# Nanobody substitutions against an Ig-like domain-containing protein

The target is an Ig-like domain-containing protein from Streptomyces capillispiralis.

Target sequence: MRGVSASGVRAAVLARGTAWGSEVTLELSGVRGPLECTLTAVTSGGAREALLKWKVPAQGWGVPGSSKERLVTMTGTSVTPEDITGYIIATTAGKTLLTLDRADSPG

Starting nanobody: QVQLQESGGGLVQAGGSLRLSCKASGITVRNYLMTWYRQAPGKERELVALITEKGKINTVDSVKGRFTISRDNVQNTVYLEMNNLKPEDTAVYYCNAFLWSIFRGYWGQGTQVTVSS

The predicted pose of the binder on its target:
């Protein structure tokens, strides 16, 4: 799943199936800090599963004036890839930065 | 190697128009997420408009109806047409080219737009 927000936040999230669930890889750009963000999976039943939390440095990633192009990080979940219908990238203060939906993703 | 060259900035009176160009070399703009950003003195950089590799366009509300992004794949150039310019549009405007397959972006040097009242 990949998308860009109207504010220019760009993300790609890949869920790869494993014997125990999914390996989830996040690539993120277009975010300036300082702030703290979360990645949450949305499942087919509408449930949300917290996957990752990270700090965004003041210079940010993939924004003018930053020396850093992107965040690349990964985690695991017991949720299978087919049960994940979307992702939410938000600040810990509760502001949604980008929503990814399987219906909006190519392929 | 990869270069983005912004041009078309300058001084214009309020209500006027400008067209910014972002000419690319070393990449094919058709395959890239192309974005215009701007930064006013003492302010955060902000997105103005983007066009995706699939041709989807988003513009921020503050310039919607006044600014239009477009792409010319023959000239390998992206444009920002700015109409009904206001003093608050005064900023350095930057072009960015982003490729999803390698999750990497490239920046231009910027072009100054100054709108006098």
């Amino acid at each position: 799943m990949r998308g860009v927000s109207a504010s220019g936040v760009r993300a790609a999230v890949l869920a790869r199936g494993t014997a125990w669930g999914s390996e989830v890889t996040l690539e993120l750009s277009g975010v300036r800090g300082p702030l703290e963000c979360t990645l949450t999976a949305v499942t087919s039943g509408g449930a949300r599963e917290a996957l990752l939390k990270w700090k965004v440095p003041a210079q940010g990633w993939g924004v003018p004036g930053s020396s850093k192009e992107r965040l690349v990080t990964m985690t695991g979940t017991s949720v299978t890839p087919e049960d994940i219908t979307g992702y939410i990238i938000a600040t810990t203060a509760g502001k949604t930065l980008l929503t990814l939906d399987r219906a909006d993703s190519p392929g | 190697q990869v270069q983005l060259q912004e041009s078309g900035g300058g001084l214009v009176q309020a209500g006027g128009s400008l067209r910014l160009s972002c000419k690319a070399s070393g990449i094919t703009v058709r395959n890239y997420l192309m974005t215009w950003y701007r930064q006013a003195p003492g302010k955060e950089r902000e997105l103005v408009a983007l066009i995706t590799e699939k041709g989807k366009i988003n513009t921020v509300d503050s310039v919607k109806g006044r600014f239009t992004i477009s792409r010319d794949n023959v000239q390998n150039t992206v444009y920002l047409e700015m109409n009904n310019l206001k003093p608050e549009d005064t900023a350095v405007y930057y072009c960015n080219a982003f490729l999803w397959s390698i999750f990497r972006g490239y920046w231009g040097q910027g072009t100054q737009v100054t709108v006098s009242s």

Nothing here has been measured: all structures and all effects on binding are a model's predictions.

1. What does L33N do to the starting design, where Leu33 in the binder's CDR1 loop rests against target Val4? Prediction: it is expected to help, and this variant becomes the current lead. Asn33 lies against target Gly107 instead. In the binder's framework, Glu44 meets target Ser7 and Trp107 hydrogen-bonds to the backbone of target Gly62, while binder Glu53 and Asn96 lose their links to target Arg2 and Arg10. The benefit may come from this wider rearrangement.

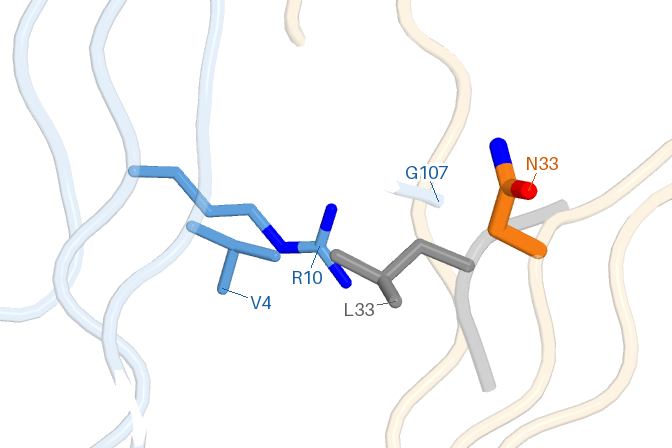
L33N is shown with target Val4, Arg10 and Gly107, the old side chain in gray, the new one in orange and target residues in blue. Dashes in these pictures mark polar contacts in a single prediction; a bond that most other predictions lack is treated as absent in the text.

2. In the binder's CDR3 loop, Phe98 lies against target Arg10 and Gly105 grazes target Glu69. How does F98L+G105T fare? Prediction: the pair is expected to hurt greatly. The binder cannot be placed reliably. Losing a flat ring beside arginine may matter, but the two substitutions are not separated.

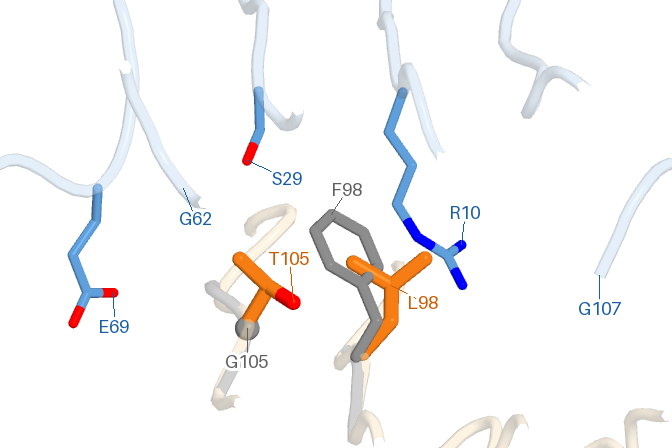
F98L+G105T is overlaid on the earlier design's pose, with target Arg10, Ser29, Gly62, Glu69 and Gly107.

3. What if G105Q alone adds a long polar side chain where the binder's glycine only brushes target Glu69? Prediction: this is expected to hurt. Gln105 hydrogen-bonds to target Arg10, Ser29 and the Gly62 backbone, but binder Trp100 loses contact with Arg10, and binder Leu47 with target Ala6. The new bonds may not repay the lost packing.

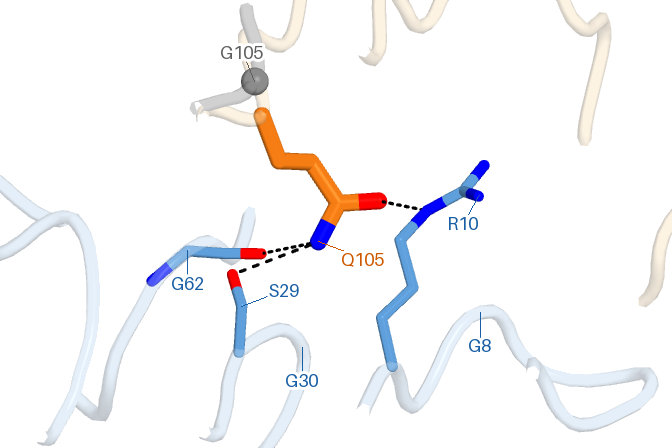
G105Q is shown with target Gly8, Arg10, Ser29, Gly30 and Gly62.

4. Binder Phe103, in CDR3, nestles among target Arg10, Ala11, Ala12, Glu27, Leu28, Ser29 and Arg70. What follows when F103Y adds a hydroxyl? Prediction: it is expected to hurt greatly. Tyr103 hydrogen-bonds to Ser29 and the backbones of Arg10, Glu27 and Ser29, but no longer packs against Arg10 or Ala11. Burying a hydroxyl here probably costs more than those bonds return.

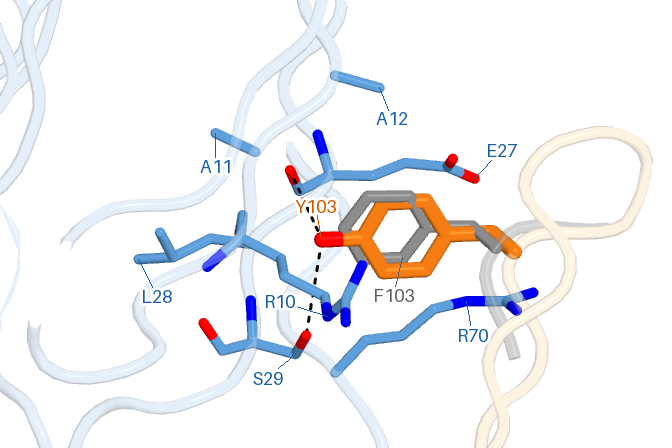
F103Y is shown with target Arg10, Ala11, Ala12, Glu27, Leu28, Ser29 and Arg70.

5. Binder Trp100, also in CDR3, covers target Arg2, Gly3, Arg10 and Ala11, beside the patch that holds Phe103. What does W100F+F103K do? Prediction: together they are expected to hurt severely. No dependable binding arrangement emerges. Lysine is plausibly a poor match for a site flanked by arginines, though the smaller ring at 100 may contribute.

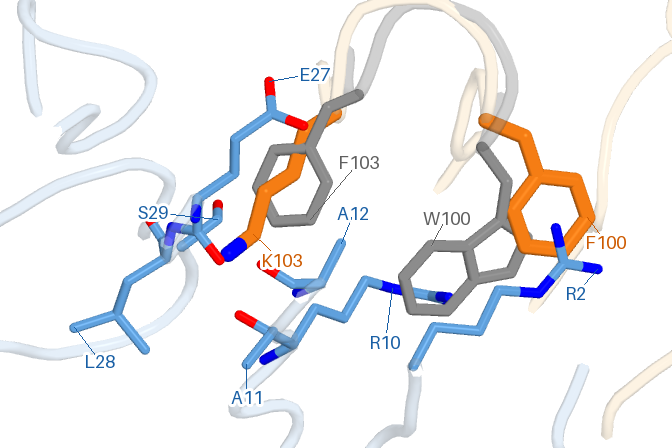
W100F+F103K is overlaid on the earlier design's pose, with target Arg2, Arg10, Ala11, Ala12, Glu27, Leu28 and Ser29.

6. Binder Thr35 in CDR1 scarcely reaches target Arg10, and Leu50 in CDR2 has no lasting target contact. What comes of T35E+L50H? Prediction: the pair is expected to help, and joins L33N in the current lead. Glu35 forms a salt bridge with Arg10, binder Asn96 regains its hydrogen bond to it, and His50 finds no regular partner. Charge pairing is the likelier cause, although neither substitution is tried alone.

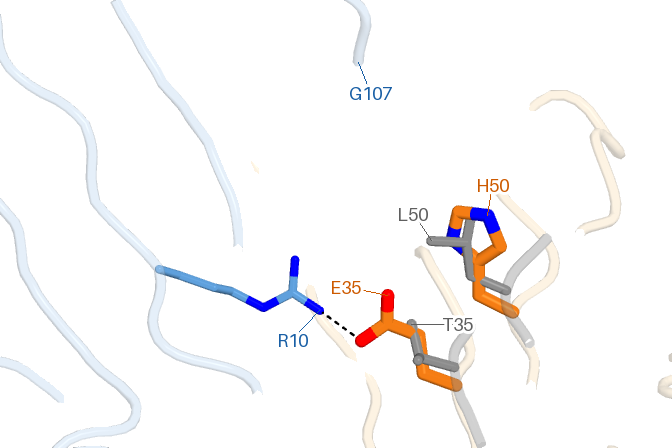
T35E+L50H is shown with target Arg10 and Gly107.

7. Binder Phe98, Trp100 and Phe103 all press against target Arg10. How does F98D+W100Q+F103K, which makes all three polar or charged, compare? Prediction: it is expected to hurt greatly. The model finds no convincing placement, suggesting that these side chains cannot replace the broad surfaces of the rings.

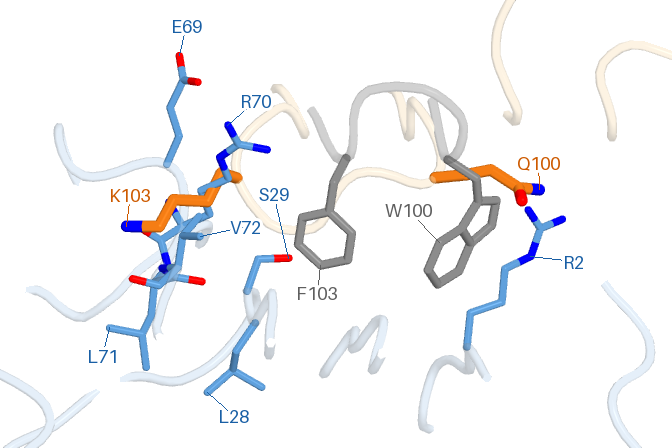
F103K and W100Q are overlaid on the earlier design's pose, with target Arg2, Leu28, Ser29, Glu69, Arg70, Leu71 and Val72.

8. In CDR3, Asn96 hydrogen-bonds to target Arg10, Phe98 leans on it, and the Ile102 backbone bonds to target Arg70. What is the effect of N96S+F98Y+I102L? Prediction: this variant is expected to hurt badly. Its position on the target is uncertain. A disturbed fit around Arg10 is plausible, but no single substitution can be blamed.

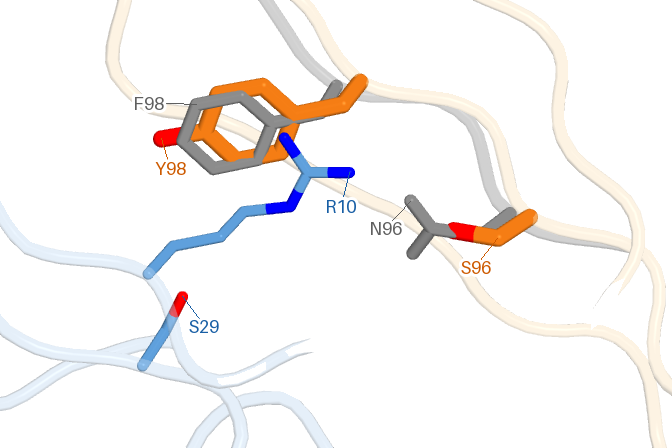
F98Y and N96S are shown with target Arg10 and Ser29.

9. With Glu35 and His50 in place, binder Gly105 has no consistent target contact. What does G105Q do in this setting? Prediction: it is expected to hurt greatly. Gln105 again bonds to target Arg10, Ser29 and the Gly62 backbone. Binder Tyr37 also bonds to Arg10, while binder Trp100 again loses its hold there, hinting that glutamine unsettles the packing around this arginine.

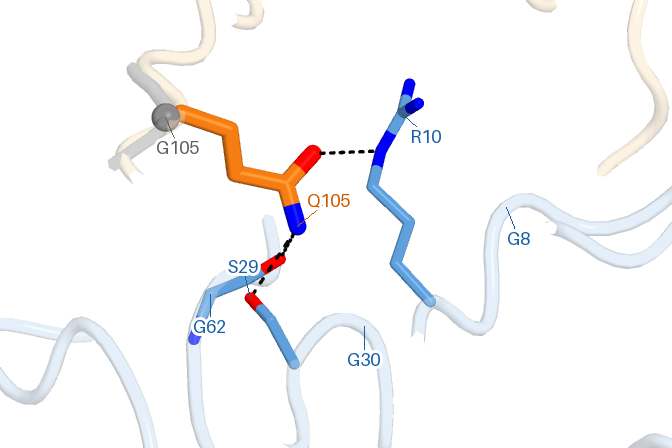
G105Q is shown with target Gly8, Arg10, Ser29, Gly30 and Gly62.

10. Neither binder Asn33 nor Gly105 touches the target steadily in the current lead. What about N33L+G105Q? Prediction: the combination is expected to hurt. The binder shifts, Leu33 returns to target Val4, and Gln105 bonds to target Arg10, Glu69 and the Gly62 backbone. Binder Glu44 trades target Ser7 for a salt bridge with Arg32, and binder Tyr37 leaves target Ser7 and Gly8 for Arg10. These exchanges do not clearly explain the result.

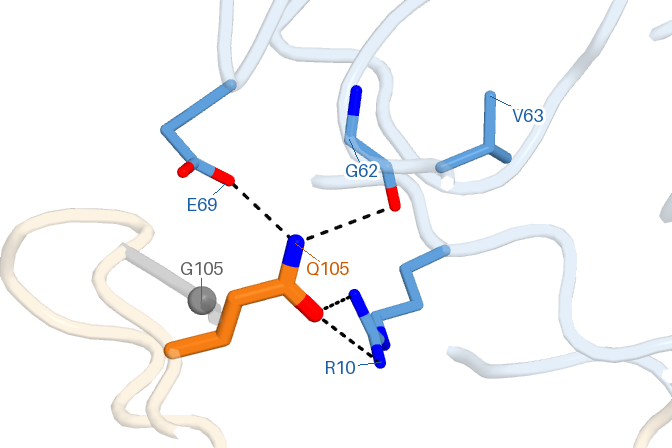
G105Q is shown with target Arg10, Gly62, Val63 and Glu69.

11. In CDR3, the Ile102 backbone bonds to target Arg70, while Arg104 forms a salt bridge with target Glu69 and sits near the like-charged Arg70. How does I102D+R104K fare? Prediction: it is expected to hurt severely. Asp102 keeps the backbone bond, but Lys104 hardly reaches Glu69. The lost salt bridge is a likely cause, though the new charge at 102 may also count.

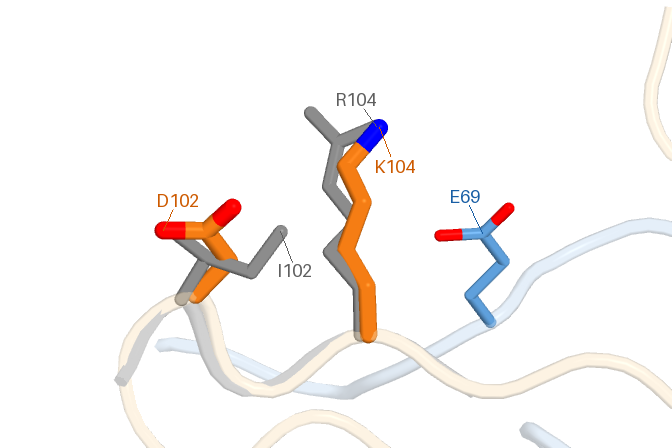
I102D+R104K is shown with target Glu69.

12. Binder Asn96 hydrogen-bonds to target Arg10. What happens when N96D makes it acidic? Prediction: the substitution is expected to hurt greatly. Asp96 forms a salt bridge with Arg10, so the contacts alone do not account for this. Since binder Glu35 already pairs with that arginine, a second acid may be costly to bury.

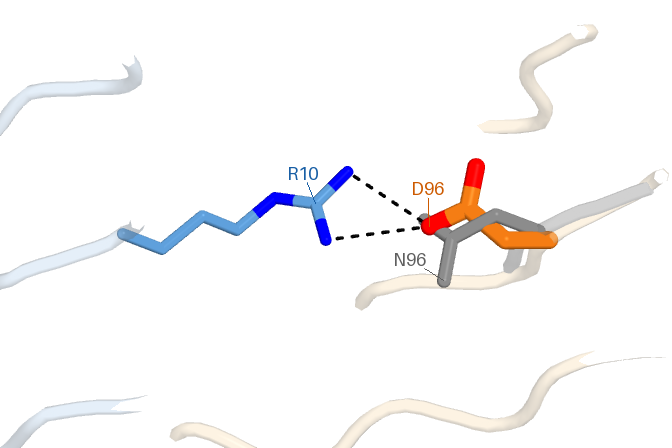
N96D is shown with target Arg10.

13. What does F103A do by trimming the binder ring that touches target Arg10, Ala11, Ala12, Glu27, Leu28 and Arg70? Prediction: it is expected to hurt greatly. No reliable complex is found, probably because a methyl group cannot fill the space the ring occupies.

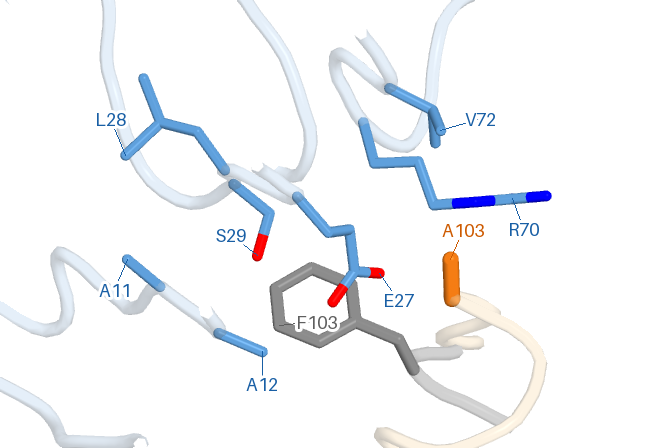
F103A is shown with target Ala11, Ala12, Glu27, Leu28, Ser29, Arg70 and Val72.

14. Binder Asn96, Trp100 and Phe103 each contact target Arg10, with Trp100 also covering target Arg2 and Gly3. Where does N96D+W100Y+F103M leave the design? Prediction: the trio is expected to hurt badly. The model cannot settle on a placement. N96D is already unfavorable alone, so the share of the other two is unknown.

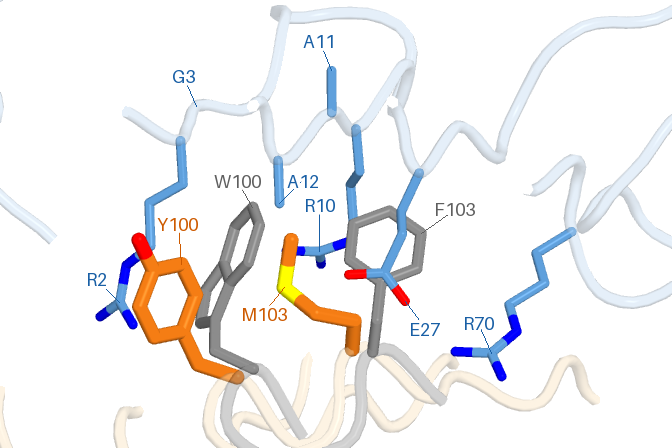
F103M and W100Y are overlaid on the earlier design's pose, with target Arg2, Gly3, Arg10, Ala11, Ala12, Glu27 and Arg70.

15. Binder Phe98 rests on target Arg10. What if F98M puts a flexible hydrophobic chain there? Prediction: this is expected to hurt greatly. Met98 still touches Arg10, which suggests that contact alone is insufficient. An aromatic face can attract arginine's positive charge in a way methionine cannot match.

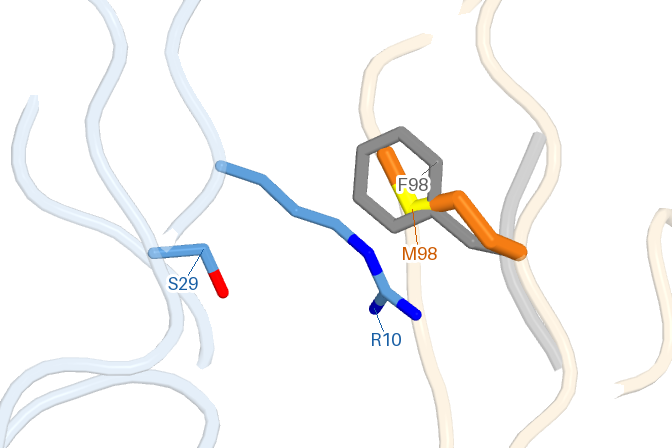
F98M is shown with target Arg10 and Ser29.

16. Binder Tyr32 and Asn33 in CDR1, like Gly105 in CDR3, have no stable target partner. What does Y32N+N33L+G105Q do? Prediction: it is expected to help, and becomes the current lead. The binder shifts, Leu33 lies against target Val4 and Arg10, and Gln105 bonds to Arg10 and the target's Gly62 backbone. Framework Glu44, Arg45 and Leu47 engage target Arg32, Pro64 and Ser7, respectively. Only Y32N separates this from variant 10, so it makes the difference in this setting. Asn32 has no steady target contact and may act through the shape of CDR1.

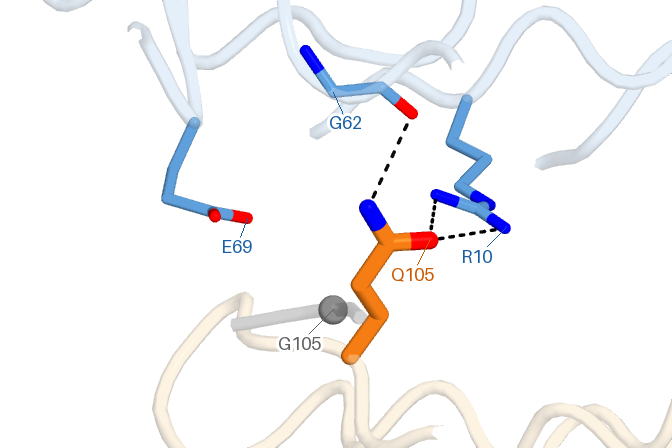
G105Q is shown with target Arg10, Gly62 and Glu69.

Variant 16 is the best overall, predicted to be far better than the start, with a confidently modelled interface. It carries Y32N+T35E+L50H+G105Q, position 33 having returned to leucine.

Final nanobody: QVQLQESGGGLVQAGGSLRLSCKASGITVRNNLMEWYRQAPGKERELVAHITEKGKINTVDSVKGRFTISRDNVQNTVYLEMNNLKPEDTAVYYCNAFLWSIFRQYWGQGTQVTVSS

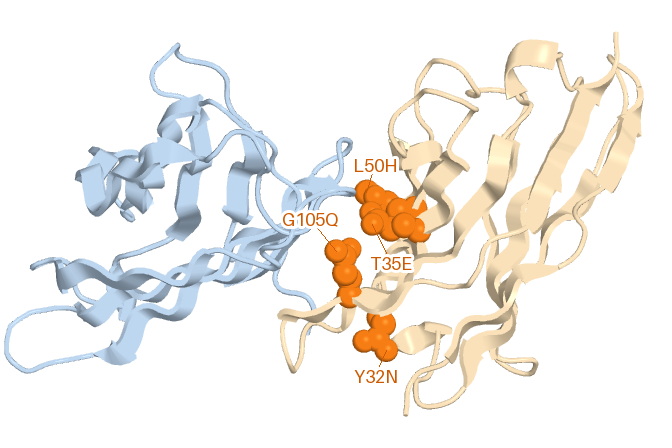
The whole final complex is shown with the target in pale blue, the binder in pale orange and side chains that differ from the start as orange spheres.

The predictions favor a binder that surrounds target Arg10: aromatic rings from Phe98, Trp100 and Phe103, an acid at 35, and a neutral hydrogen-bonding amide at 96. Single substitutions support phenylalanine at 98 and 103, whereas Trp100 is changed only alongside other residues. Glutamine at 105 is favored only in the variant that also has Asn32 and the hydrophobic Leu33.

Around this core, binder Glu44 and Glu53 pair with target Arg32 and Arg2, binder His50 covers target Val4 and Ala6, and binder Arg45 and Trp107 rest on target Pro64.

The predictions argue against removing the ring at 98 or 103, adding a hydroxyl at 103, placing an acid at 96 alongside Glu35, or replacing Ile102 and Arg104 together with aspartate and lysine. They favor preserving the aromatic packing on target Arg10 over adding hydrogen bonds at its expense.